Substitutions in an antibody Fv against an Actinomyces Rieske domain protein

The target was a Rieske 2Fe-2S domain-containing protein from unclassified Actinomyces.

Target sequence: MSFQVACEADLEPGNARAVTLNNSEGAELTIAVIRDTEGDWYAIDDTCPHGEVSLAEGDIGAACVECWAHSAEFDLRTGEETLPATSPVKTYPVKLVDQSVLVDLDN

Starting Fv, numbered sequentially along each chain: VH: QVQLQQPGAELVKPGASVKLSCKASGYTFTSDQIHWVKQRPGRGLEWIGRIYPRFDTTKYNEKFKSKATLTVDKPSSTAYMQLSSLTSEDSAVYYCARVEKKGGIFTDYWGQGTTVTVSS VL: QAVVTQESALTTSPGETVTLTCRSSTGAVGTGRFANWVQEKPDHLFTGLIGGTSYRLPGVPARFSGSLIGNKAALTITGAQTEDEAIYFCALIYPEYMVFGGGTKLTVL

This is the structural model for those sequences.
Amino acid sequence: MSFQVACEADLEPGNARAVTLNNSEGAELTIAVIRDTEGDWYAIDDTCPHGEVSLAEGDIGAACVECWAHSAEFDLRTGEETLPATSPVKTYPVKLVDQSVLVDLDN
Amino acid sequence: QVQLQQPGAELVKPGASVKLSCKASGYTFTSDQIHWVKQRPGRGLEWIGRIYPRFDTTKYNEKFKSKATLTVDKPSSTAYMQLSSLTSEDSAVYYCARVEKKGGIFTDYWGQGTTVTVSS
Amino acid sequence: QAVVTQESALTTSPGETVTLTCRSSTGAVGTGRFANWVQEKPDHLFTGLIGGTSYRLPGVPARFSGSLIGNKAALTITGAQTEDEAIYFCALIYPEYMVFGGGTKLTVL
Repeated sequence: MSFQVACEADLEPGNARAVTLNNSEGAELTIAVIRDTEGDWYAIDDTCPHGEVSLAEGDIGAACVECWAHSAEFDLRTGEETLPATSPVKTYPVKLVDQSVLVDLDN
Repeated sequence: QVQLQQPGAELVKPGASVKLSCKASGYTFTSDQIHWVKQRPGRGLEWIGRIYPRFDTTKYNEKFKSKATLTVDKPSSTAYMQLSSLTSEDSAVYYCARVEKKGGIFTDYWGQGTTVTVSS
Repeated sequence: QAVVTQESALTTSPGETVTLTCRSSTGAVGTGRFANWVQEKPDHLFTGLIGGTSYRLPGVPARFSGSLIGNKAALTITGAQTEDEAIYFCALIYPEYMVFGGGTKLTVL
């Protein structure tokens, strides 16, 4: 596991931010860093599997996000869609260190 | 059958506030967004904002952020838009519309509109 | 905020094919920017036609279709009918807002 700084931990609950990061293989990934309505932090792939839209721009609830362009809702803990499944979204380990959100893109 | 019921008219005085209702039926109210749209004669349509009962979230057109407040009453499946500090510029027809996101974004059902007349 | 532009008026005849367009000031209409089309008939009767740029809503006649043409969204009426005389609005959907075009008055003579 290799944690790197993704962004500042300055989101209000129910908000998200897309960040562009590189994993240890040098691949560029766009990650949605999400603080849910309960105040917990998550990291997922930002691209909705159903289209080329950002999940960071979606509606955020308790441990869930809904795509702004589709009815797809994802569990932030598992990445699974809550309806009969289509394509899950990848999740990444997150931790807070000082005033920063750290993400492990190699998991 | 989906329906959005709005009162036909509201006559109000300048400087007052008015609260417009939009009663939804025929679907699960919390599953879809309600959008509000303003129409003045010869001026086309202006999007005011939307409320999403599932997440209790709102989004507003910047032009209307200080004018309009969107709320819902989930038990009665009713959306509300309050317009404050009314002026003659607020005289218009106001629609609510349901937006469903299945397979894309759809403004599929519209209320018949409420005509607001602000008269001195 | 984007400005959405439509033809102000178009005239067609019964049986003809007519295409209405919808352009954004902020770039091409396409992936991540969806177009809706709605019809306004007299007495403020609004009916949704097309959502998600190309999805015909249930109950909408098959002569209505939505597409992308170049950088614009398009509504095509294949075999226009006299009852299609109306005002047609497009709405472009963005993550944080929705913007309506000025509307196209379609006359069918």

Nothing was measured in a lab, so all structures and binding effects here are computed predictions.

Round 1 put valine in place of VH Tyr52, leucine in place of both VH Phe55 and VH Ile105, and proline in place of VL Ile93. Predicted affinity fell. In the starting design, both CDR-H2 rings lay against target Asp59 and Glu66, with Tyr52 hydrogen bonding to Glu66 and Phe55 also covering Ile60 and Gly61. VH Ile105 met target Trp68 and Ala69, while VL Ile93 only grazed Trp68. Losing the rings and the hydroxyl may have hurt, but the variant could not be placed reliably.

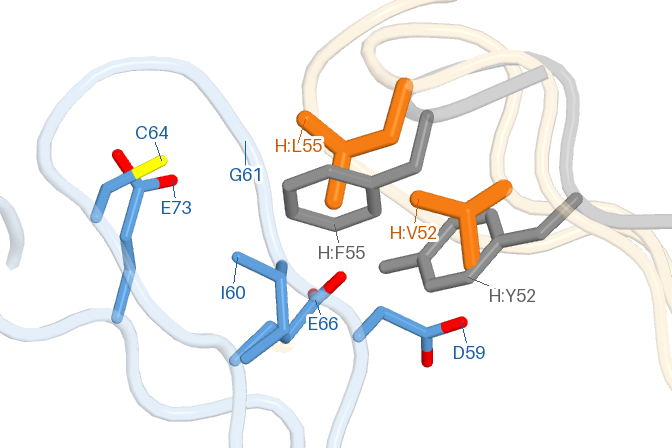
Leucine in place of VH Phe55 and valine in place of VH Tyr52, old side chains gray and new ones orange, with target residues including Asp59 and Glu66 in blue. Throughout, dashed lines are the polar contacts of just the one model drawn; some don't hold up in repeat predictions, and the text doesn't count them.

Round 2 tried glycine in place of VH Lys101 and valine in place of VL Pro95, for a large predicted loss. The CDR-H3 lysine had formed salt bridges with target Asp59 and Glu66, hydrogen bonded to the Cys67 backbone and rested against Trp68, Ala69 and His70. The CDR-L3 proline had touched target Glu57 and Trp68. No dependable binding arrangement emerged, plausibly because glycine offers neither charge nor reach.

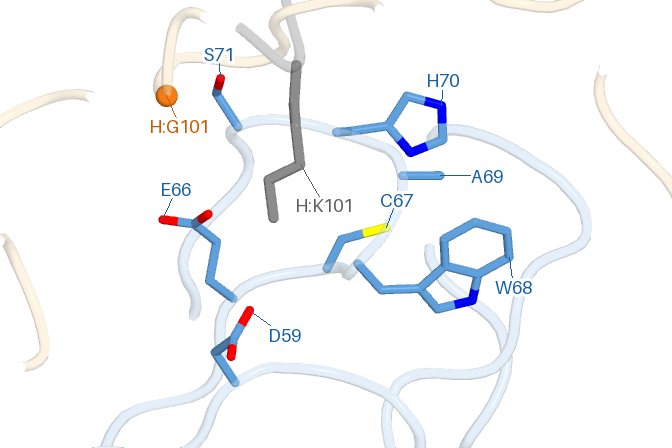
Glycine in place of VH Lys101, overlaid on the earlier pose near target Asp59, Glu66 and Cys67.

In round 3, with tyrosine in place of VH Arg54 and alanine in place of VH Phe55, predicted affinity fell sharply. The arginine had paired with target Glu66 and Glu73, which a neutral tyrosine cannot do by charge, and alanine is too small to cover the target's Asp59 to Gly61 strand. Either could explain the result, as the new contacts were unresolved.

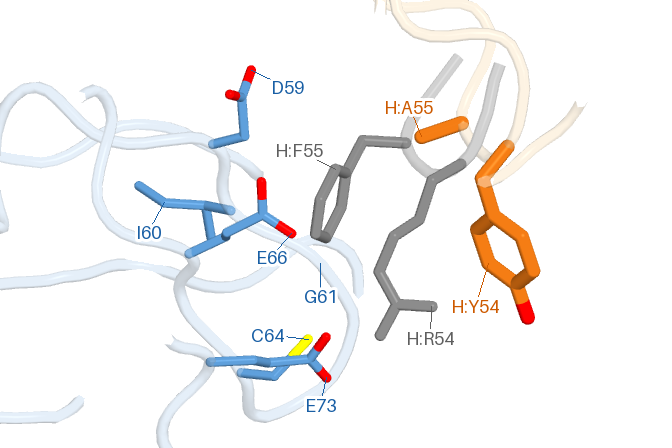
Tyrosine in place of VH Arg54 and alanine in place of VH Phe55, overlaid on the earlier pose near target Asp59, Glu66 and Glu73.

Round 4 combined tyrosine in place of VH Lys101, threonine in place of VH Lys102, and valine in place of both VL Phe34 and VL Pro95. This was predicted to impair binding severely. VH Lys102 had merely brushed target Ser71, so likelier causes were the missing charge at VH 101 and weaker cover of target Trp68 and Ala69, where the CDR-L1 phenylalanine had sat. The modelled complex was too uncertain to check this.

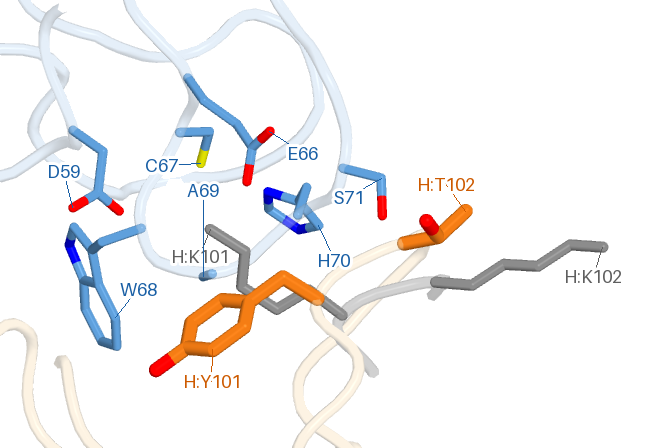
Tyrosine in place of VH Lys101 and threonine in place of VH Lys102, overlaid on the earlier pose near target Glu66 through Ser71.

Round 5 put lysine in place of VH Arg54 and asparagine in place of VH Ile105, giving a predicted gain. Lysine kept the salt bridges to target Glu66 and Glu73. Asparagine gave up the isoleucine's contact with target Trp68 and Ala69, but its neighbours engaged that loop: VH Lys101 hydrogen bonded to the Trp68 backbone, VH Gly104 bonded backbone to backbone with Ala69, and VH Phe106 settled against Trp68. That suggested a better seated CDR-H3, although neither substitution was tested alone. Both were carried forward in the best design so far.

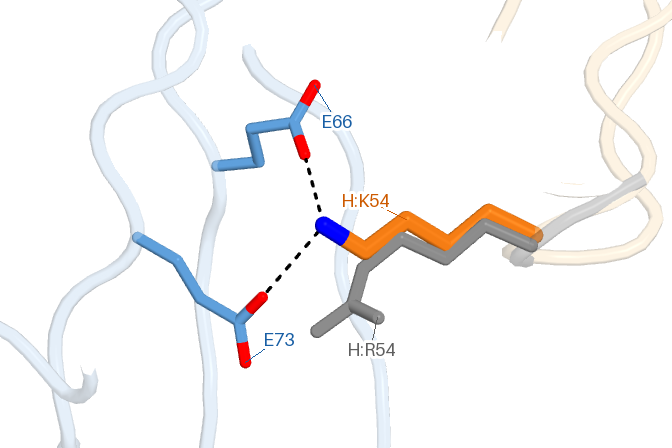
Lysine in place of VH Arg54, with target Glu66 and Glu73.

Round 6 introduced aspartate in place of VH Arg50, asparagine in place of VH Phe55, tyrosine in place of VH Gly104 and valine in place of VL Tyr94. The predicted loss was large, with no trustworthy pose. VH Arg50 had formed a salt bridge with target Asp59, so aspartate probably brought repulsion. The ring over the target strand was also gone, and a bulky residue at VH 104 may have disturbed the backbone bond to target Ala69. VL Tyr94 had only skimmed target Trp68.

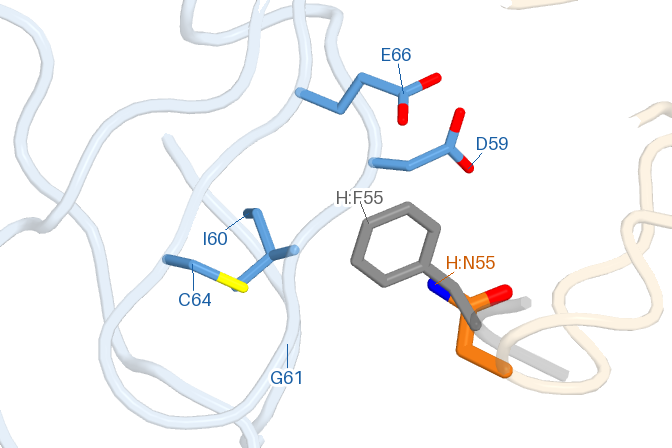
Asparagine in place of VH Phe55, overlaid on the earlier pose near target Asp59, Ile60, Gly61 and Glu66.

Round 7 used lysine in place of VH Gln33, glutamate in place of VH Tyr52, histidine in place of VH Phe106 and isoleucine in place of VL Tyr94. Predicted affinity dropped steeply. VH Gln33 and VL Tyr94 had been marginal contacts, whereas VH Phe106 had leaned on target Trp68 and Ala69. The new geometry was uncertain, but one suspect was the acid at VH 52, where tyrosine had lain beside target Asp59 and Glu66.

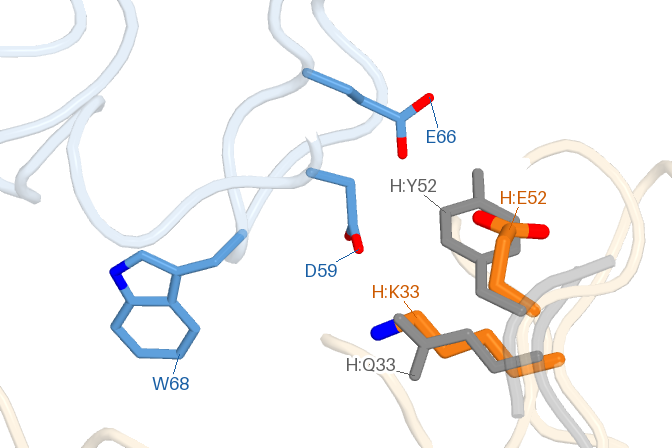
Glutamate in place of VH Tyr52 and lysine in place of VH Gln33, overlaid on the earlier pose near target Asp59, Glu66 and Trp68.

Round 8 paired glutamate in place of VH Tyr52 with methionine in place of VH Phe55, and was predicted to impair binding badly. Glutamate cannot normally donate the hydrogen bond that tyrosine gave target Glu66, and flexible methionine lacks a flat face to lay on the strand. With no reliable complex, these remained inferences.

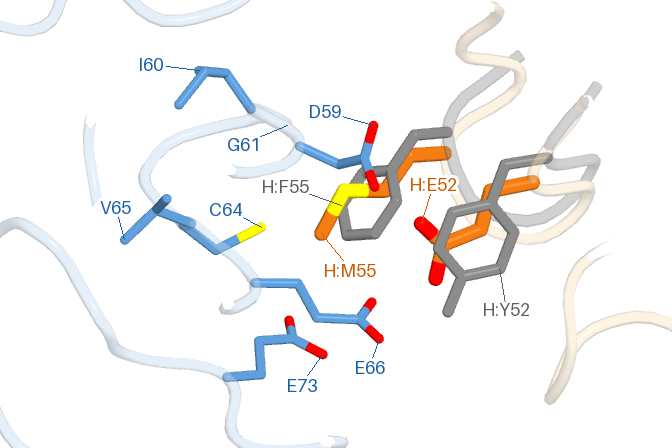
Glutamate in place of VH Tyr52 and methionine in place of VH Phe55, near target Asp59, Gly61 and Glu66.

Round 9, with arginine in place of VH Lys101 and alanine in place of VL Ile93, brought a predicted loss. Arginine retained the salt bridge to target Glu66 and the bonds to the Cys67 and Trp68 backbones, but lost Asp59 and His70. VL 93 grazed target Trp68 either way, and VL Phe34 gained contact with target Val53. The cost could have come from the missing salt bridge or from alanine supporting CDR-L3 less well.

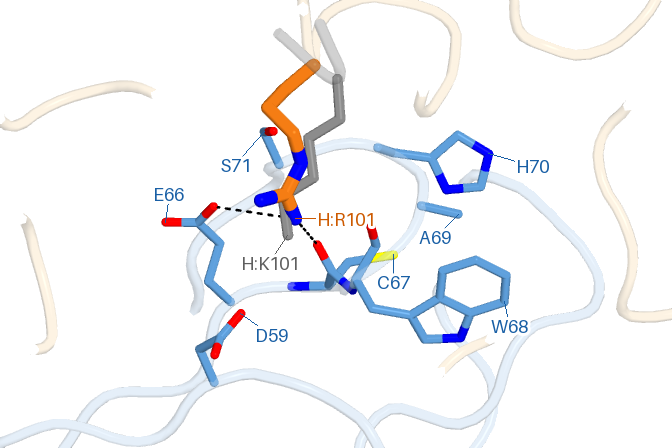
Arginine in place of VH Lys101, with target Asp59 and Glu66 through Ser71.

Round 10 placed tryptophan in place of VH Lys101 and glutamate in place of VL Pro95. Predicted affinity fell a long way, and the Fv found no convincing position. A bulky neutral ring had replaced the partner of target Asp59 and Glu66, while an acid had replaced the proline beside target Glu57. Both probably suited this negatively charged surface poorly.

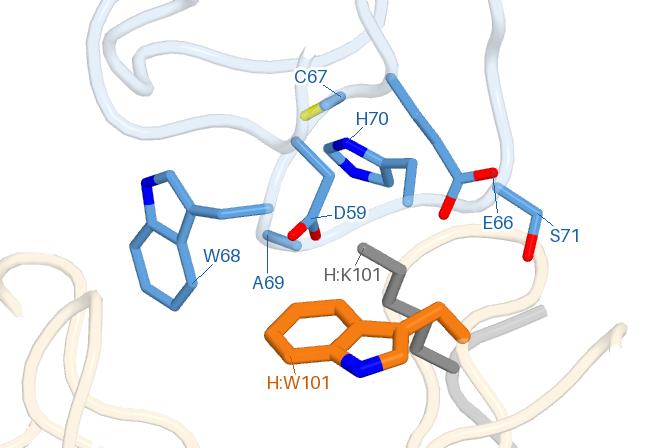
Tryptophan in place of VH Lys101, overlaid on the earlier pose near target Asp59, Glu66 and Trp68.

Round 11 tested leucine in place of VH Arg50, aspartate in place of VH Gly104, and tyrosine in place of both VH Phe55 and VL Phe34. A large predicted loss followed. Leucine could not keep the salt bridge to target Asp59, and aspartate added charge where glycine had bonded to target Ala69. The tyrosines preserved the rings that had covered the target's strand and loop, but without a credible pose they could not be judged separately.

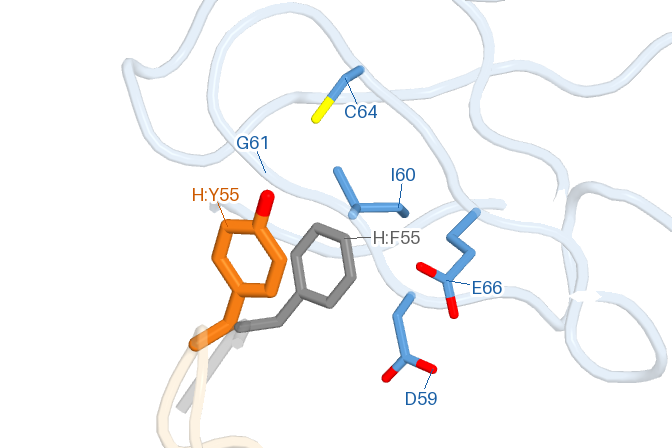
Tyrosine in place of VH Phe55, overlaid on the earlier pose near target Asp59, Ile60, Gly61 and Glu66.

Round 12 put arginine in place of both VH Lys101 and VL Glu96, leaving predicted affinity essentially unchanged. VH Arg101 again lost target Asp59 while holding Glu66 and the Cys67 and Trp68 backbones, and it added packing and a backbone hydrogen bond with Ser71. VL Glu96 had lacked a stable partner, whereas arginine there formed a salt bridge with target Glu57. Gains and losses may have cancelled, and the variant was not kept.

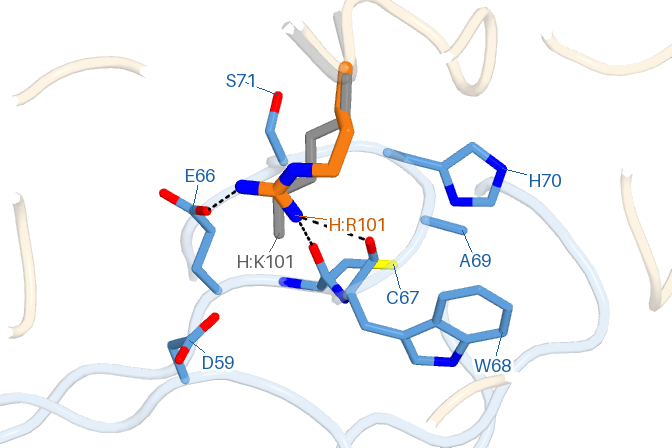
Arginine in place of VH Lys101, near target Asp59, Glu66, Trp68 and Ser71.

Round 13 again put arginine in place of VH Lys101 and VL Glu96, now with leucine in place of VH Gly103 and glutamine in place of VH Phe106. Predicted affinity rose. The arginines made the same contacts as in round 12. VH Gly103 had brushed target His70 and VH Phe106 had rested on Trp68 and Ala69, yet neither replacement touched the target consistently. VH Asn105 gained a hydrogen bond to the target Trp68 backbone, while VH Gly104 lost its bond to Ala69.

The comparison with round 12 pointed to the leucine and glutamine, singly or together. Their own contacts did not explain the gain, so they perhaps acted through the shape of CDR-H3. With all four substitutions, this became the best design so far.

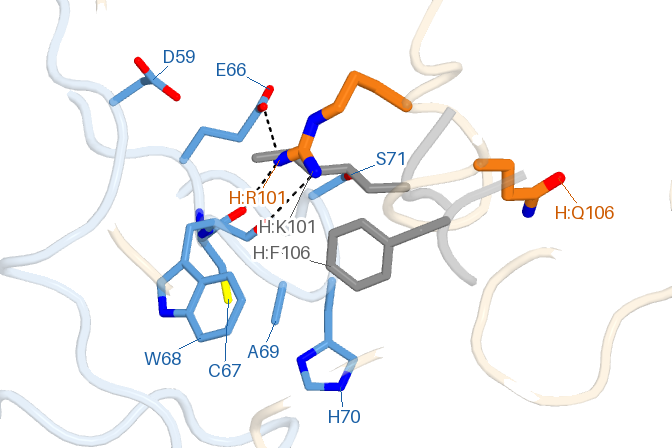
Arginine in place of VH Lys101 and glutamine in place of VH Phe106, with target Glu66 through Ser71.

Round 14 brought leucine in place of VH Arg101, threonine in place of VH Asn105, leucine in place of VL Tyr94 and asparagine in place of VL Arg96. The set was predicted to impair binding greatly. All four new residues made only glancing contact. The arginines' salt bridges to target Glu66 and Glu57 disappeared, as did the hydrogen bonds from VH 101 and 105 to the target backbone. Shorter, neutral side chains apparently could not sustain that polar network.

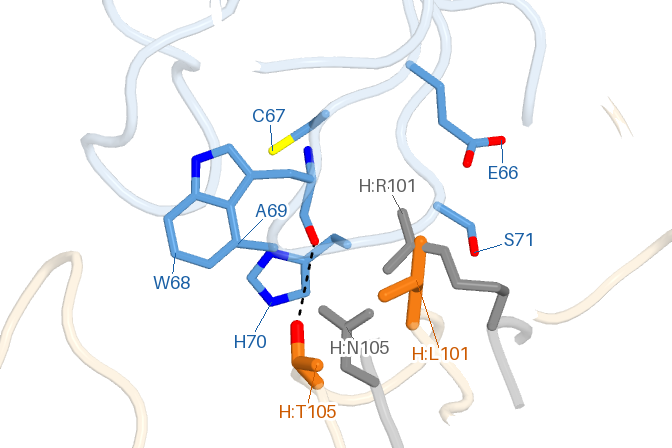
Leucine in place of VH Arg101 and threonine in place of VH Asn105, with target Glu66 through Ser71.

In round 15, glutamate in place of VL Gly32 and histidine in place of VL Arg96 gave a predicted loss. Histidine still lay against target Glu57 but offered a hydrogen bond instead of a salt bridge, and VH Lys59 lost its bond to that residue's backbone. VL 32 stayed peripheral, near target Trp68. Weaker pairing with Glu57 was a plausible cause, though the added acid may have contributed.

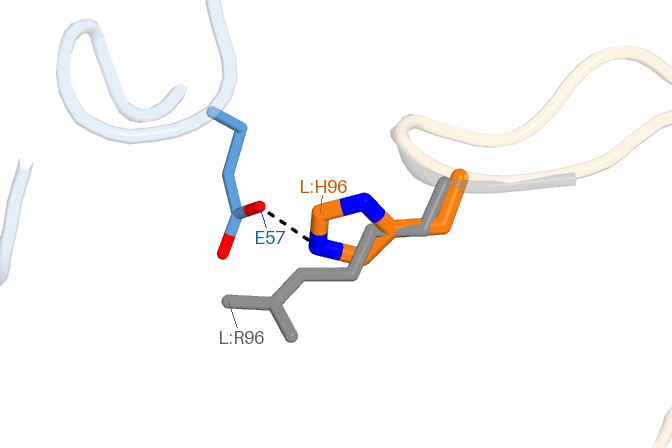
Histidine in place of VL Arg96, with target Glu57.

Round 16 tried arginine in place of VH Lys54 and tryptophan in place of VH Arg101. Predicted affinity fell heavily, and no clear binding mode remained. Both arginine and lysine at VH 54 had previously paired with target Glu66 and Glu73. Suspicion therefore fell on tryptophan, which lacks the charge for Glu66 and seemed unlikely to reproduce the bonds to the target's Cys67 and Trp68 backbones.

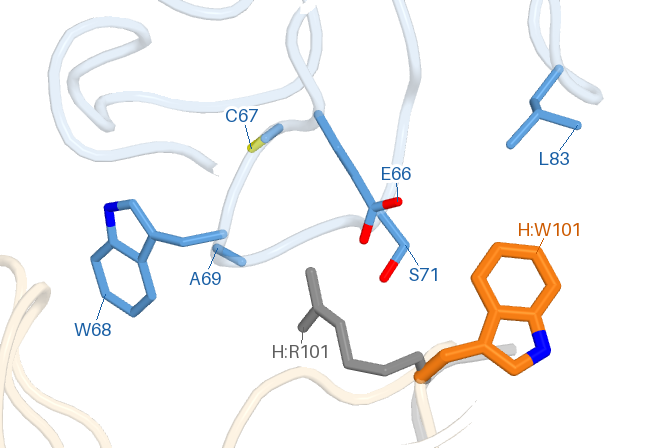
Tryptophan in place of VH Arg101, near target Glu66, Trp68, Ser71 and Leu83.

Round 17 put arginine in place of VH Lys54, lysine in place of VH Arg101, glutamine in place of VL Arg33 and glutamate in place of VL Arg96, for a large predicted loss. VH 54 kept its salt bridges, and VL 33 had no lasting contact either way. VL Glu96 lost the pairing with target Glu57, VH Lys101 held only the target Trp68 backbone, and VH Asn105 shifted its bond from Trp68 to Ala69. Lysine thus failed to recover its original salt bridges, suggesting that its fit depended on the surrounding residues.

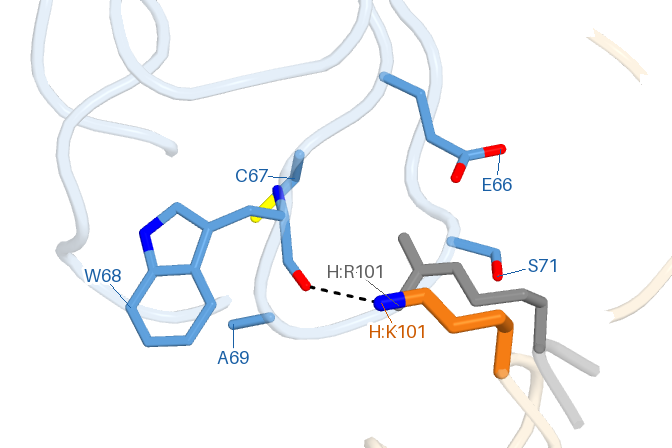
Lysine in place of VH Arg101, near target Glu66, Cys67, Trp68 and Ser71.

The best design overall came from round 13, with a large predicted gain over the start and an interface modelled with moderate confidence. It carried VH Lys54, Arg101, Leu103, Asn105 and Gln106, plus VL Arg96.

Final Fv: VH: QVQLQQPGAELVKPGASVKLSCKASGYTFTSDQIHWVKQRPGRGLEWIGRIYPKFDTTKYNEKFKSKATLTVDKPSSTAYMQLSSLTSEDSAVYYCARVERKLGNQTDYWGQGTTVTVSS VL: QAVVTQESALTTSPGETVTLTCRSSTGAVGTGRFANWVQEKPDHLFTGLIGGTSYRLPGVPARFSGSLIGNKAALTITGAQTEDEAIYFCALIYPRYMVFGGGTKLTVL

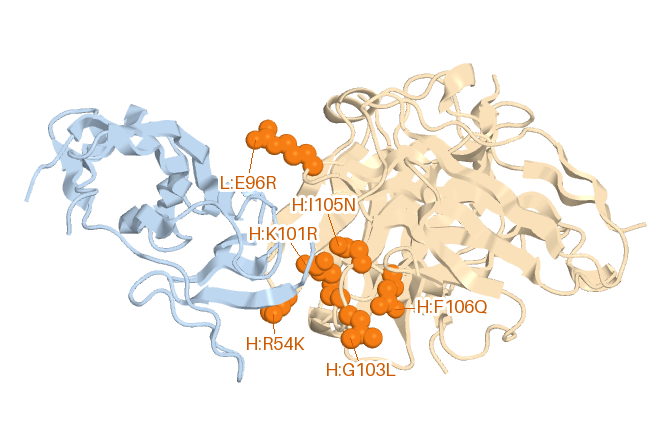
The whole final complex, with the target pale blue, the binder pale orange and side chains that differ from the start as orange spheres.

The predictions favored positive side chains facing the target's acids: VH Arg50 at Asp59, lysine or arginine at VH 54 for Glu66 and Glu73, and VL Arg96 at Glu57. VH 101 called for a long, positive hydrogen bond donor that reached both target Glu66 and the Cys67 and Trp68 backbones. Lysine filled that role in the earlier CDR-H3 and arginine in the final one.

Around those charges, the favored designs kept aromatic VH Tyr52 and Phe55 over the target's Asp59 and Glu66 strands, with VL Phe34 and Pro95 against target Trp68. Polar VH Thr57, Lys59 and Asn105 added hydrogen bonds to target Asp59, the Glu57 backbone and the Trp68 backbone, respectively. The predictions argued against new acids near this patch, neutral residues at VH 101 and removal of the CDR-H2 rings. Since substitutions always came in groups, that overall pattern was better supported than any single residue choice.